Scientist: Which surface of the target does this nanobody cover?

Colleague: It covers a patch of helices and loops, together with the N-terminus, on 2-amino-4-hydroxy-6-hydroxymethyldihydropteridine diphosphokinase from an unclassified Prevotella. Nothing here is measured: the structures and the effects on binding are all computed.

Scientist: Here are the sequences, numbered sequentially rather than by an antibody scheme.

Target: MDIHNIILSLASNCQQQENLAEAQKRLDQVLFDLNYTEIIWTKPYKCSTSENNNHSTDDCTSPLYVNQLLYARTTLTIEELNSTLKQIEQEMGRTPQAKSHGIVPIDLDLMKYDTTRFHLNDWERPYIKTLLL

Starting nanobody: EVQLVESGGGLVQAGGSLRLSCAASGFTFSILQITWYRQAPGKEREWVAAIRDRGSTAYADSVKGRFTISRDNSKNTVYLQMNSLKPEDTAVYYCNVIYSPSSKSLGSYWGQGTQVTVSS

Structure prediction before any mutation:
């Protein structure tokens, strides 16, 4: 059994600080050597790109996101870790109803597991580059 | 009812040995991993050692070579043999179980802890 170094991404667009704190509490129960980054507030991706410049009144009324990275260690496999993250999301209210309304109580993504990276397009986002410091 | 009971804590002199037990009962699903954590006053909880259902183990660097984790699968009991104890090992030791209710989900359960005190 090996110990793995990981990077997780945490995001929320509703009750953002409460939901981030609850996710942190749950992750603290299953991961070790945790180091959380500062929090950054961001606009939804579609509101930050020129392709969303149709002048509808809803383009930039979407809720803001809070974003954070977590550096941690685990003995879980990639599959076990992804299953745990999905379970936390579901328990925290990530339902089809919430998603249909653009509500993300919490979004937890495995970004890196040892030397393997995931969600490669997200690594180019400015908030990721800022938080990696 | 699910129960996770640590035992075997106590007061011991530096250089001494202690054996902790973690007994799991009432789980209706396979136990995947049992982990020992510890927490000293004013410090964050520290991961110590883990053992999988197949018997593979891992240790924190601070305890490697001094602590040994073992498992009796017939009793769902895990032991932490702690040798060459140091005052820095003083903490409440917690047992954590990770179990698999289905192939796509994991559950976690914590014991209440047992105190280990190492006197100089």
């Amino acid at each position: 059994m090996d110990i793995h170094n990981i990077i997780l991404s945490l995001a929320s667009n509703c009750q953002q600080q409460e939901n981030l704190a609850e996710a942190q509490k749950r992750l603290d129960q299953v991961l070790f050597d945790l180091n959380y980054t500062e929090i950054i507030w961001t606009k939804p991706y579609k509101c930050s790109t020129s392709e969303n410049n149709n002048h509808s009144t809803d383009d930039c009324t979407s809720p803001l996101y809070v974003n954070q990275l977590l550096y941690a260690r685990t003995t879980l496999t990639i599959e076990e870790l992804n299953s745990t993250l999905k379970q936390i999301e579901q328990e925290m209210g990530r339902t089809p109803q919430a998603k249909s309304h653009g509500i993300v109580p919490i979004d937890l993504d495995l970004m890196k597991y040892d030397t393997t990276r995931f969600h490669l397009n997200d690594w180019e986002r400015p908030y990721i580059k800022t938080l990696l410091l | 009812e699910v129960q996770l009971v640590e035992s075997g804590g106590g007061l011991v002199q530096a250089g001494g040995s202690l054996r902790l037990s973690c007994a799991a009962s009432g789980f209706t699903f396979s136990i995947l991993q049992i982990t020992w954590y510890r927490q000293a006053p004013g410090k964050e909880r520290e991961w110590v050692a883990a053992i999988r259902d197949r018997g593979s183990t891992a240790y924190a660097d601070s305890v490697k070579g001094r602590f040994t984790i073992s498992r009796d699968n017939s009793k769902n009991t895990v032991y932490l043999q702690m040798n060459s104890l140091k005052p820095e090992d003083t903490a409440v030791y917690y047992c954590n179980v990770i179990y698999s209710p289905s192939s796509k989900s994991l559950g976690s359960y914590w014991g209440q802890g047992t105190q280990v005190t190492v006197s100089s």

What does I51T+R52T do in CDR2?

Colleague: Binder Ile51 only grazes target Met1, while Arg52 rests on Met1, hydrogen-bonds to the backbone of target Thr75 and forms a salt bridge with target Glu80. Computed binding goes down sharply against the reference, meaning the best design so far. No reliable pose emerges. Threonine probably lacks the reach and charge to replace arginine.

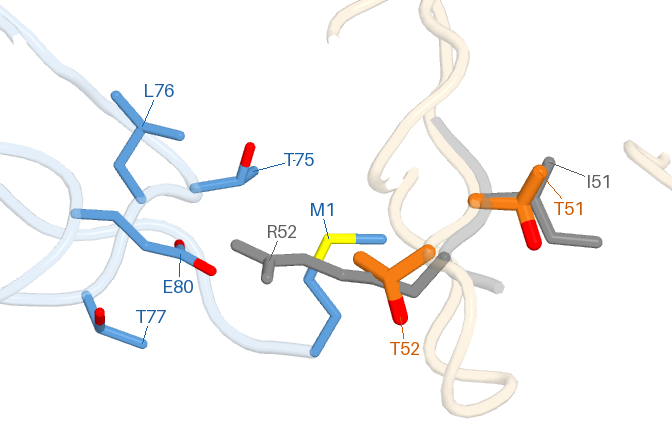
I51T+R52T is laid onto the reference pose near target Met1, Thr75 and Glu80, with old side chains gray, new ones orange and target residues blue. The close-ups each come from a single predicted structure, whose polar contacts are dashed; the description keeps to bonds found in a majority of the models.

Scientist: What about L32I+S105D?

Colleague: Binder Leu32 and Ser105 lightly touch target Glu80 and Gln87, respectively. Predicted binding is essentially unchanged, so the reference stays. Both replacements remain marginal contacts, which may explain the tolerance. Binder Lys104 gains a backbone hydrogen bond to target Ser83, while Arg52 loses its bond to target Thr75.

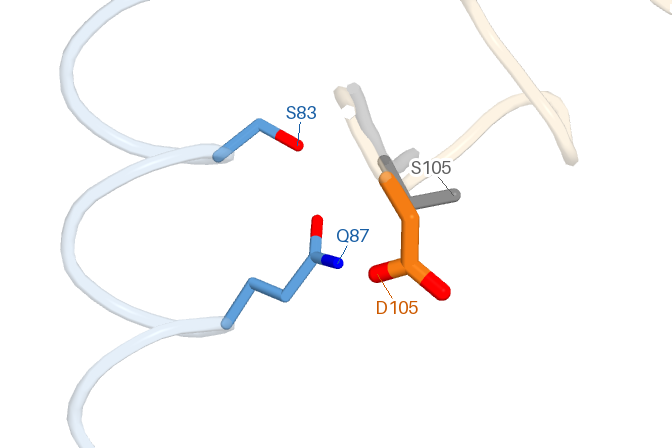
S105D is shown beside target Ser83 and Gln87.

Scientist: And A58P+S105D?

Colleague: Binder Ala58 sits against target Met1 and Ile3, and Ser105 brushes target Gln87. The predicted effect is strongly negative, with no dependable pose. Since S105D is tolerated in the previous candidate, proline is the likelier cause, perhaps by distorting the CDR2 backbone.

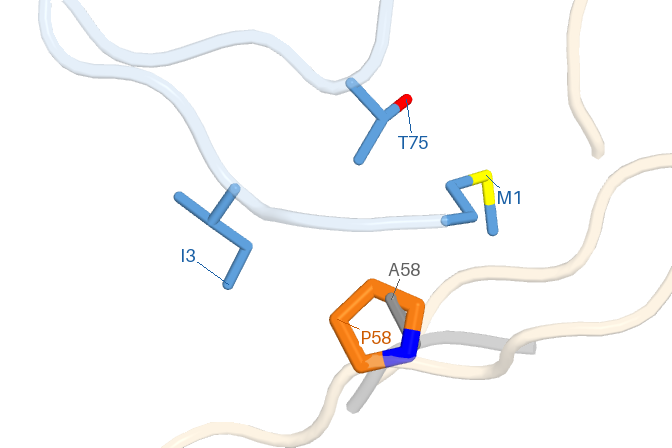
A58P is shown with target Met1, Ile3 and Thr75.

Scientist: How does K104G+S105G fare in CDR3?

Colleague: Binder Lys104 and Ser105 just reach target Ser83 and Gln87, respectively. Predicted affinity increases, and this candidate becomes the reference. The Gly105 backbone hydrogen-bonds to target Ser83, binder Leu106 moves from target Glu80 to the nonpolar Leu76, and binder Ser108 bonds to the backbone of target Gln29. The two flexible glycines may let the loop settle closer.

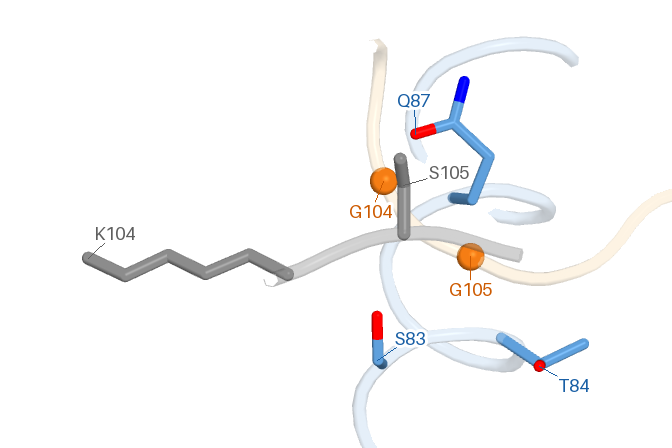
K104G+S105G appears beside target Ser83, Thr84 and Gln87.

Scientist: What happens with S56Y+A58L?

Colleague: Binder Ser56 and Ala58 both lie against target Met1. Predicted binding is greatly reduced. Leu58 reaches target Met1, Ile3 and Phe32, but Tyr56 finds no stable partner, and binder Trp47 leaves target Ile3. Backbone contacts to target Asp28 and Gln29 also disappear. The added bulk may unseat the nanobody despite creating some contacts.

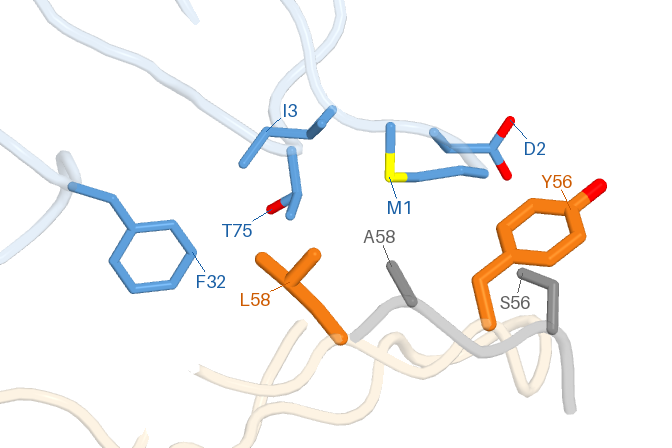
S56Y+A58L is shown near target Met1, Ile3 and Phe32.

Scientist: And S103L+S108Q?

Colleague: Binder Ser103 skims target Gln87, and Ser108 bonds to the backbone of target Gln29. Computed binding goes down. Leu103 has no lasting contact, Gln108 merely leans on Gln29, and binder Arg52 loses its bond to target Thr75. The new packing probably fails to repay the lost hydrogen bonds.

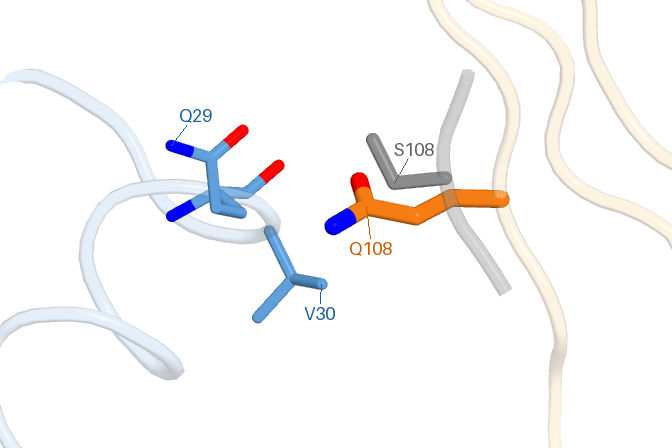
S108Q is drawn with target Gln29 and Val30.

Scientist: What does S102D+G105L do?

Colleague: Binder Ser102 has no consistent partner, while the Gly105 backbone bonds to target Ser83. The predicted effect is negative. Leu105 lies across target Ser83, Lys86 and Gln87, and binder Gly104 takes over the bond, but the loop loses its contacts with target Leu76 and the Gln29 backbone. A bulky side chain may undo the arrangement that the glycines allow.

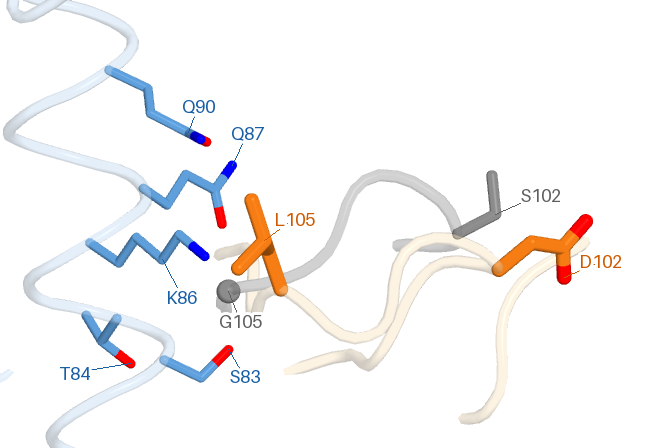
S102D+G105L appears near target Ser83, Lys86 and Gln87.

Scientist: How about R52G+S103G?

Colleague: Binder Arg52 engages target Met1, Thr75 and Glu80, whereas Ser103 only grazes target Gln87. Predicted affinity decreases steeply. The pose shifts, leaving Gly52 with faint contacts and Gly103 with none that persist. CDR1 gains contacts with target Thr75 and Phe32, apparently a poor substitute for arginine's anchoring.

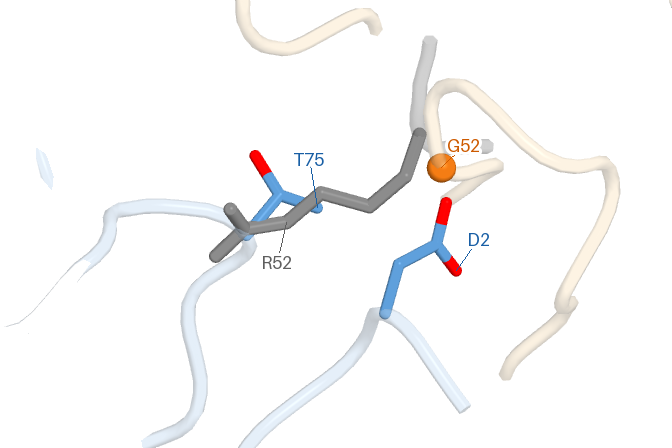
R52G is shown near target Asp2 and Thr75, with the old binder laid onto the new pose.

Scientist: And R52G+A58W?

Colleague: Binder Arg52 has those same three partners, and Ala58 rests on target Met1. Computed binding goes far down, and the model cannot place the nanobody reliably. Losing the salt bridge while crowding the target's N-terminus is a plausible explanation, though the two effects cannot be separated.

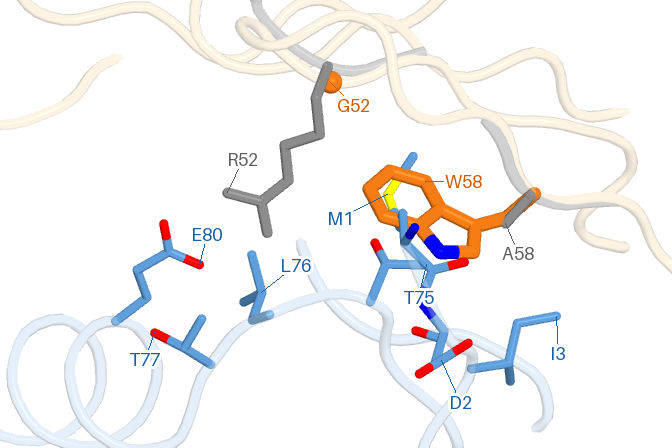
R52G+A58W is laid onto the reference pose near target Met1, Ile3, Thr75 and Glu80.

Scientist: What comes of I51Y+S56Y?

Colleague: Binder Ile51 brushes target Met1, and Ser56 sits against it. The predicted effect is severely negative, with no trustworthy pose to inspect. Both candidates carrying Tyr56 fare badly, suggesting little room for a ring there, although Tyr51 could also disturb CDR2.

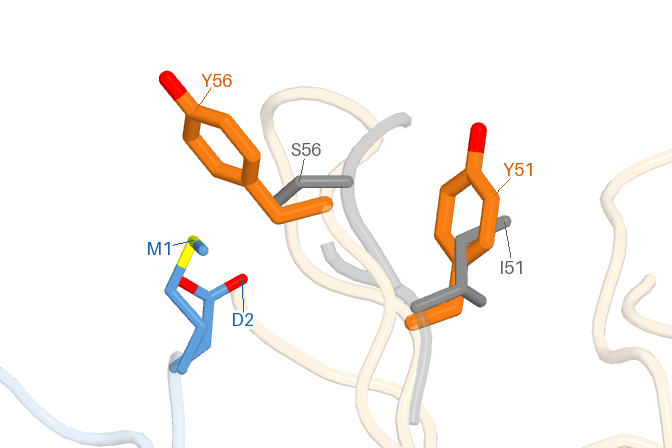
I51Y+S56Y is drawn with target Met1 and Asp2.

Scientist: What about L106V+G107R?

Colleague: Binder Leu106 lies against target Leu76, and Gly107 has no regular contact. Predicted binding is improved, so both edits join the glycines in the reference. Val106 nestles against target Val30 and Leu76, and its backbone bonds to target Thr84. Arg107 forms a salt bridge with target Glu91. A compact hydrophobic fit and a new charge pair may both contribute.

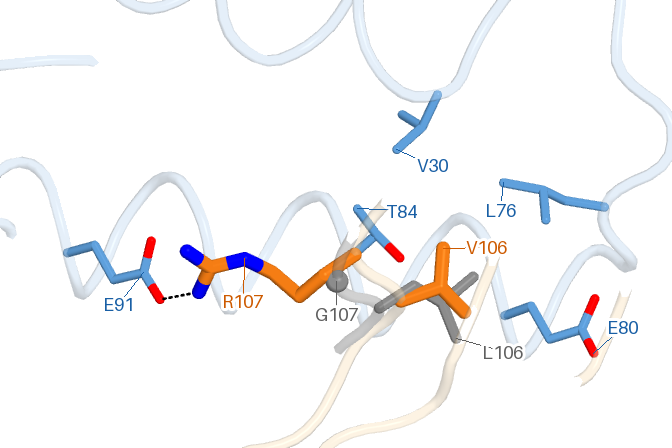
L106V+G107R appears among target Val30, Leu76, Thr84 and Glu91.

Scientist: And I98L+P101T?

Colleague: Neither binder Ile98 nor Pro101 keeps steady contact with the target. Computed binding goes up, and this pair is carried forward too. Leu98 lightly touches target Gln29 and Leu76. Binder Thr101 and Ser103 both hydrogen-bond to target Gln87, while Gly105 gives up its bond to target Ser83. Replacing proline supplies a hydroxyl and may free the loop to meet the glutamine's amide, though neither edit is tested alone.

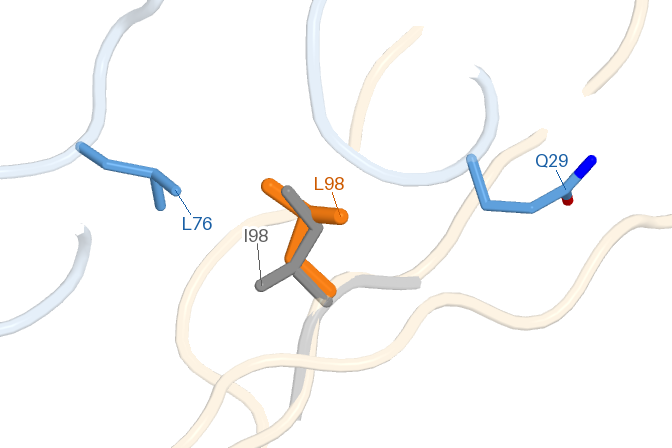
I98L is shown with target Gln29 and Leu76.

Scientist: What does R52N+S108E do?

Colleague: Binder Arg52 still holds target Met1, Thr75 and Glu80, and Ser108 bonds to the backbone of target Gln29. Predicted affinity decreases dramatically, and the pose is uncertain. The likely reason is that asparagine cannot keep the salt bridge and glutamate cannot donate a hydrogen bond as serine does.

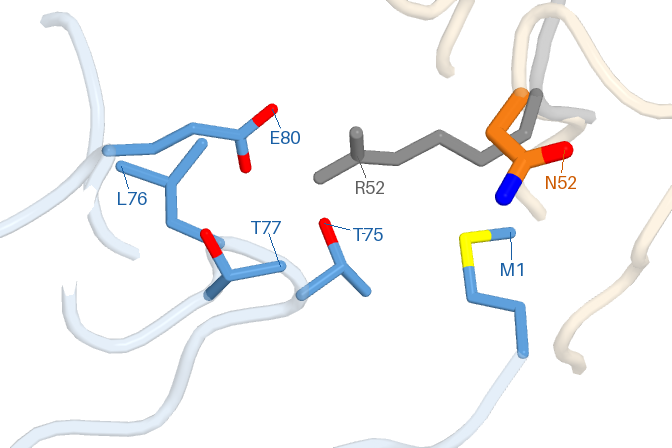
R52N is laid onto the reference pose beside target Met1, Thr75 and Glu80.

Scientist: And R52H+S103Q?

Colleague: Binder Arg52 starts with the same contacts, and Ser103 bonds to target Gln87. Predicted binding is reduced. His52 keeps only the packing against target Met1, while Gln103 skims target Ser83, Gln87 and Gln90. Histidine, shorter and mostly neutral, seems to do just part of arginine's job.

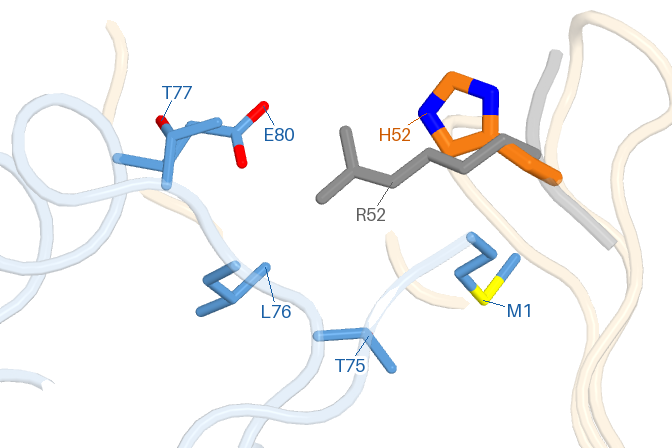
R52H is shown beside target Met1, Thr75 and Glu80.

Scientist: How does G105Y+S108A fare?

Colleague: Binder Gly105 grazes target Ser83, Thr84 and Gln87, and Ser108 bonds to the backbone of target Gln29. There is a large negative predicted effect. Tyr105 lies on the helix and bonds to target Gln90, but both hydrogen bonds to Gln87 vanish, and Ala108 offers Gln29 only packing. The ring probably displaces the loop.

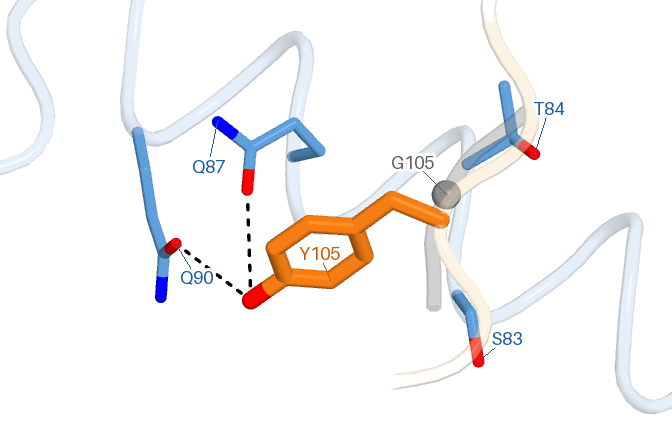
G105Y appears with target Ser83, Gln87 and Gln90.

Scientist: What about L98F+V106P?

Colleague: Binder Leu98 brushes target Gln29 and Leu76. Val106 now rests on target Leu76 and Glu80, with its backbone bonded to target Thr84. Computed binding goes down. Phe98 takes over that packing, while Pro106 meets target Ser83 and Thr84 without the hydrogen bond. Binder Thr101 and Ser103 lose their bonds to target Gln87, although Gly105 gains one. Proline, rigid and lacking a backbone NH, may reshape the loop.

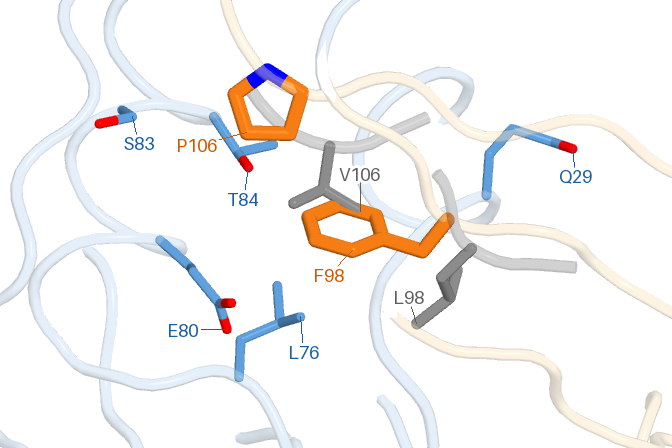
L98F+V106P is drawn near target Leu76, Glu80, Ser83 and Thr84.

Scientist: And L32V+S103N?

Colleague: Binder Leu32 just reaches target Glu80, and Ser103 bonds to target Gln87. Predicted affinity holds about level, and the reference is kept. Val32 stays peripheral and Asn103 loses the bond. Extra packing by binder Thr101 and Ser108 may compensate, as may binder Arg107 no longer lying near the like-charged target Arg26.

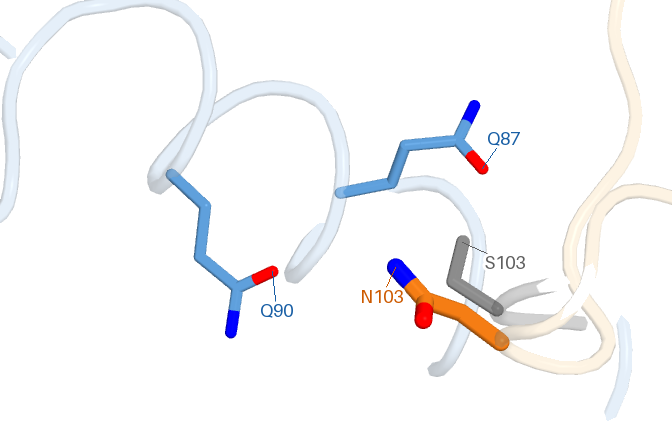
S103N is shown with target Gln87 and Gln90.

Scientist: What happens with G105Y+V106T?

Colleague: Binder Gly105 skims the target helix, while Val106 contacts target Leu76, Glu80 and Thr84. Predicted binding is heavily reduced. Tyr105 again bonds to target Gln90 as both bonds to target Gln87 disappear. Thr106 makes a backbone bond to target Ser83 but loses valine's packing. Bulk at 105 and polarity at 106 may both hurt.

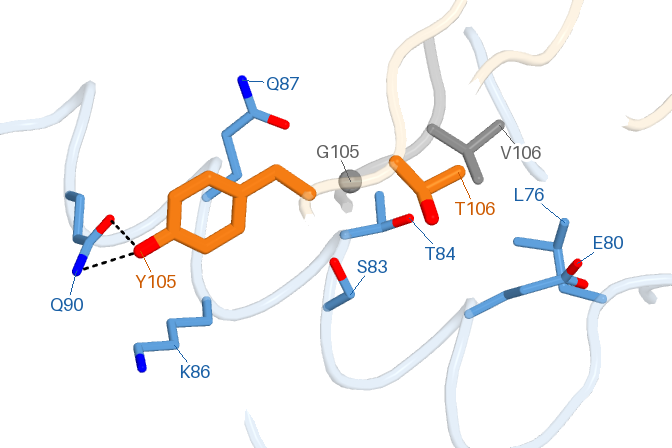
G105Y+V106T appears near target Leu76, Ser83, Gln87 and Gln90.

Scientist: Which design comes out best overall?

Colleague: The one carrying I98L+P101T+K104G+S105G+L106V+G107R. Its predicted binding is greatly improved over the start, and its interface is modelled with confidence.

Final nanobody: EVQLVESGGGLVQAGGSLRLSCAASGFTFSILQITWYRQAPGKEREWVAAIRDRGSTAYADSVKGRFTISRDNSKNTVYLQMNSLKPEDTAVYYCNVLYSTSSGGVRSYWGQGTQVTVSS

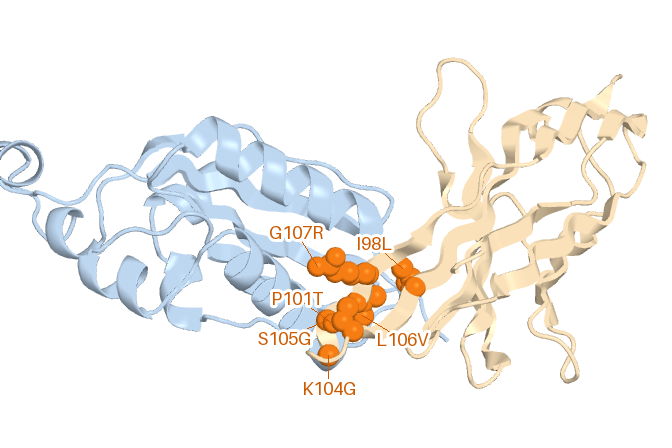
The final complex shows the target in pale blue and the binder in pale orange, with side chains that differ from the start as orange spheres.

Scientist: So what does this target want from a binder?

Colleague: The edits come in pairs, so preferences at single positions are inferences. The predictions favor arginine at binder position 52, spanning target Met1, Thr75 and Glu80, with small residues at 56 and 58 against the target's N-terminus. The unedited binder residues Gln33, Trp47 and Trp110 support the interface at target Thr75, the Ile3 and Phe32 patch, and Gln29, respectively.

In CDR3, they favor glycines at 104 and 105, a compact hydrophobic residue at 106 for target Leu76, and a positive charge at 107 for target Glu91. Small hydroxyl side chains suit 101 and 108, reaching target Gln87 and the Gln29 backbone, while 103 accepts serine or asparagine.

They disfavor replacing Arg52, adding bulk at 56, 58 or 105, and placing proline at 58 or 106. A larger side chain can gain contacts of its own and still lower computed binding when its neighbors lose theirs.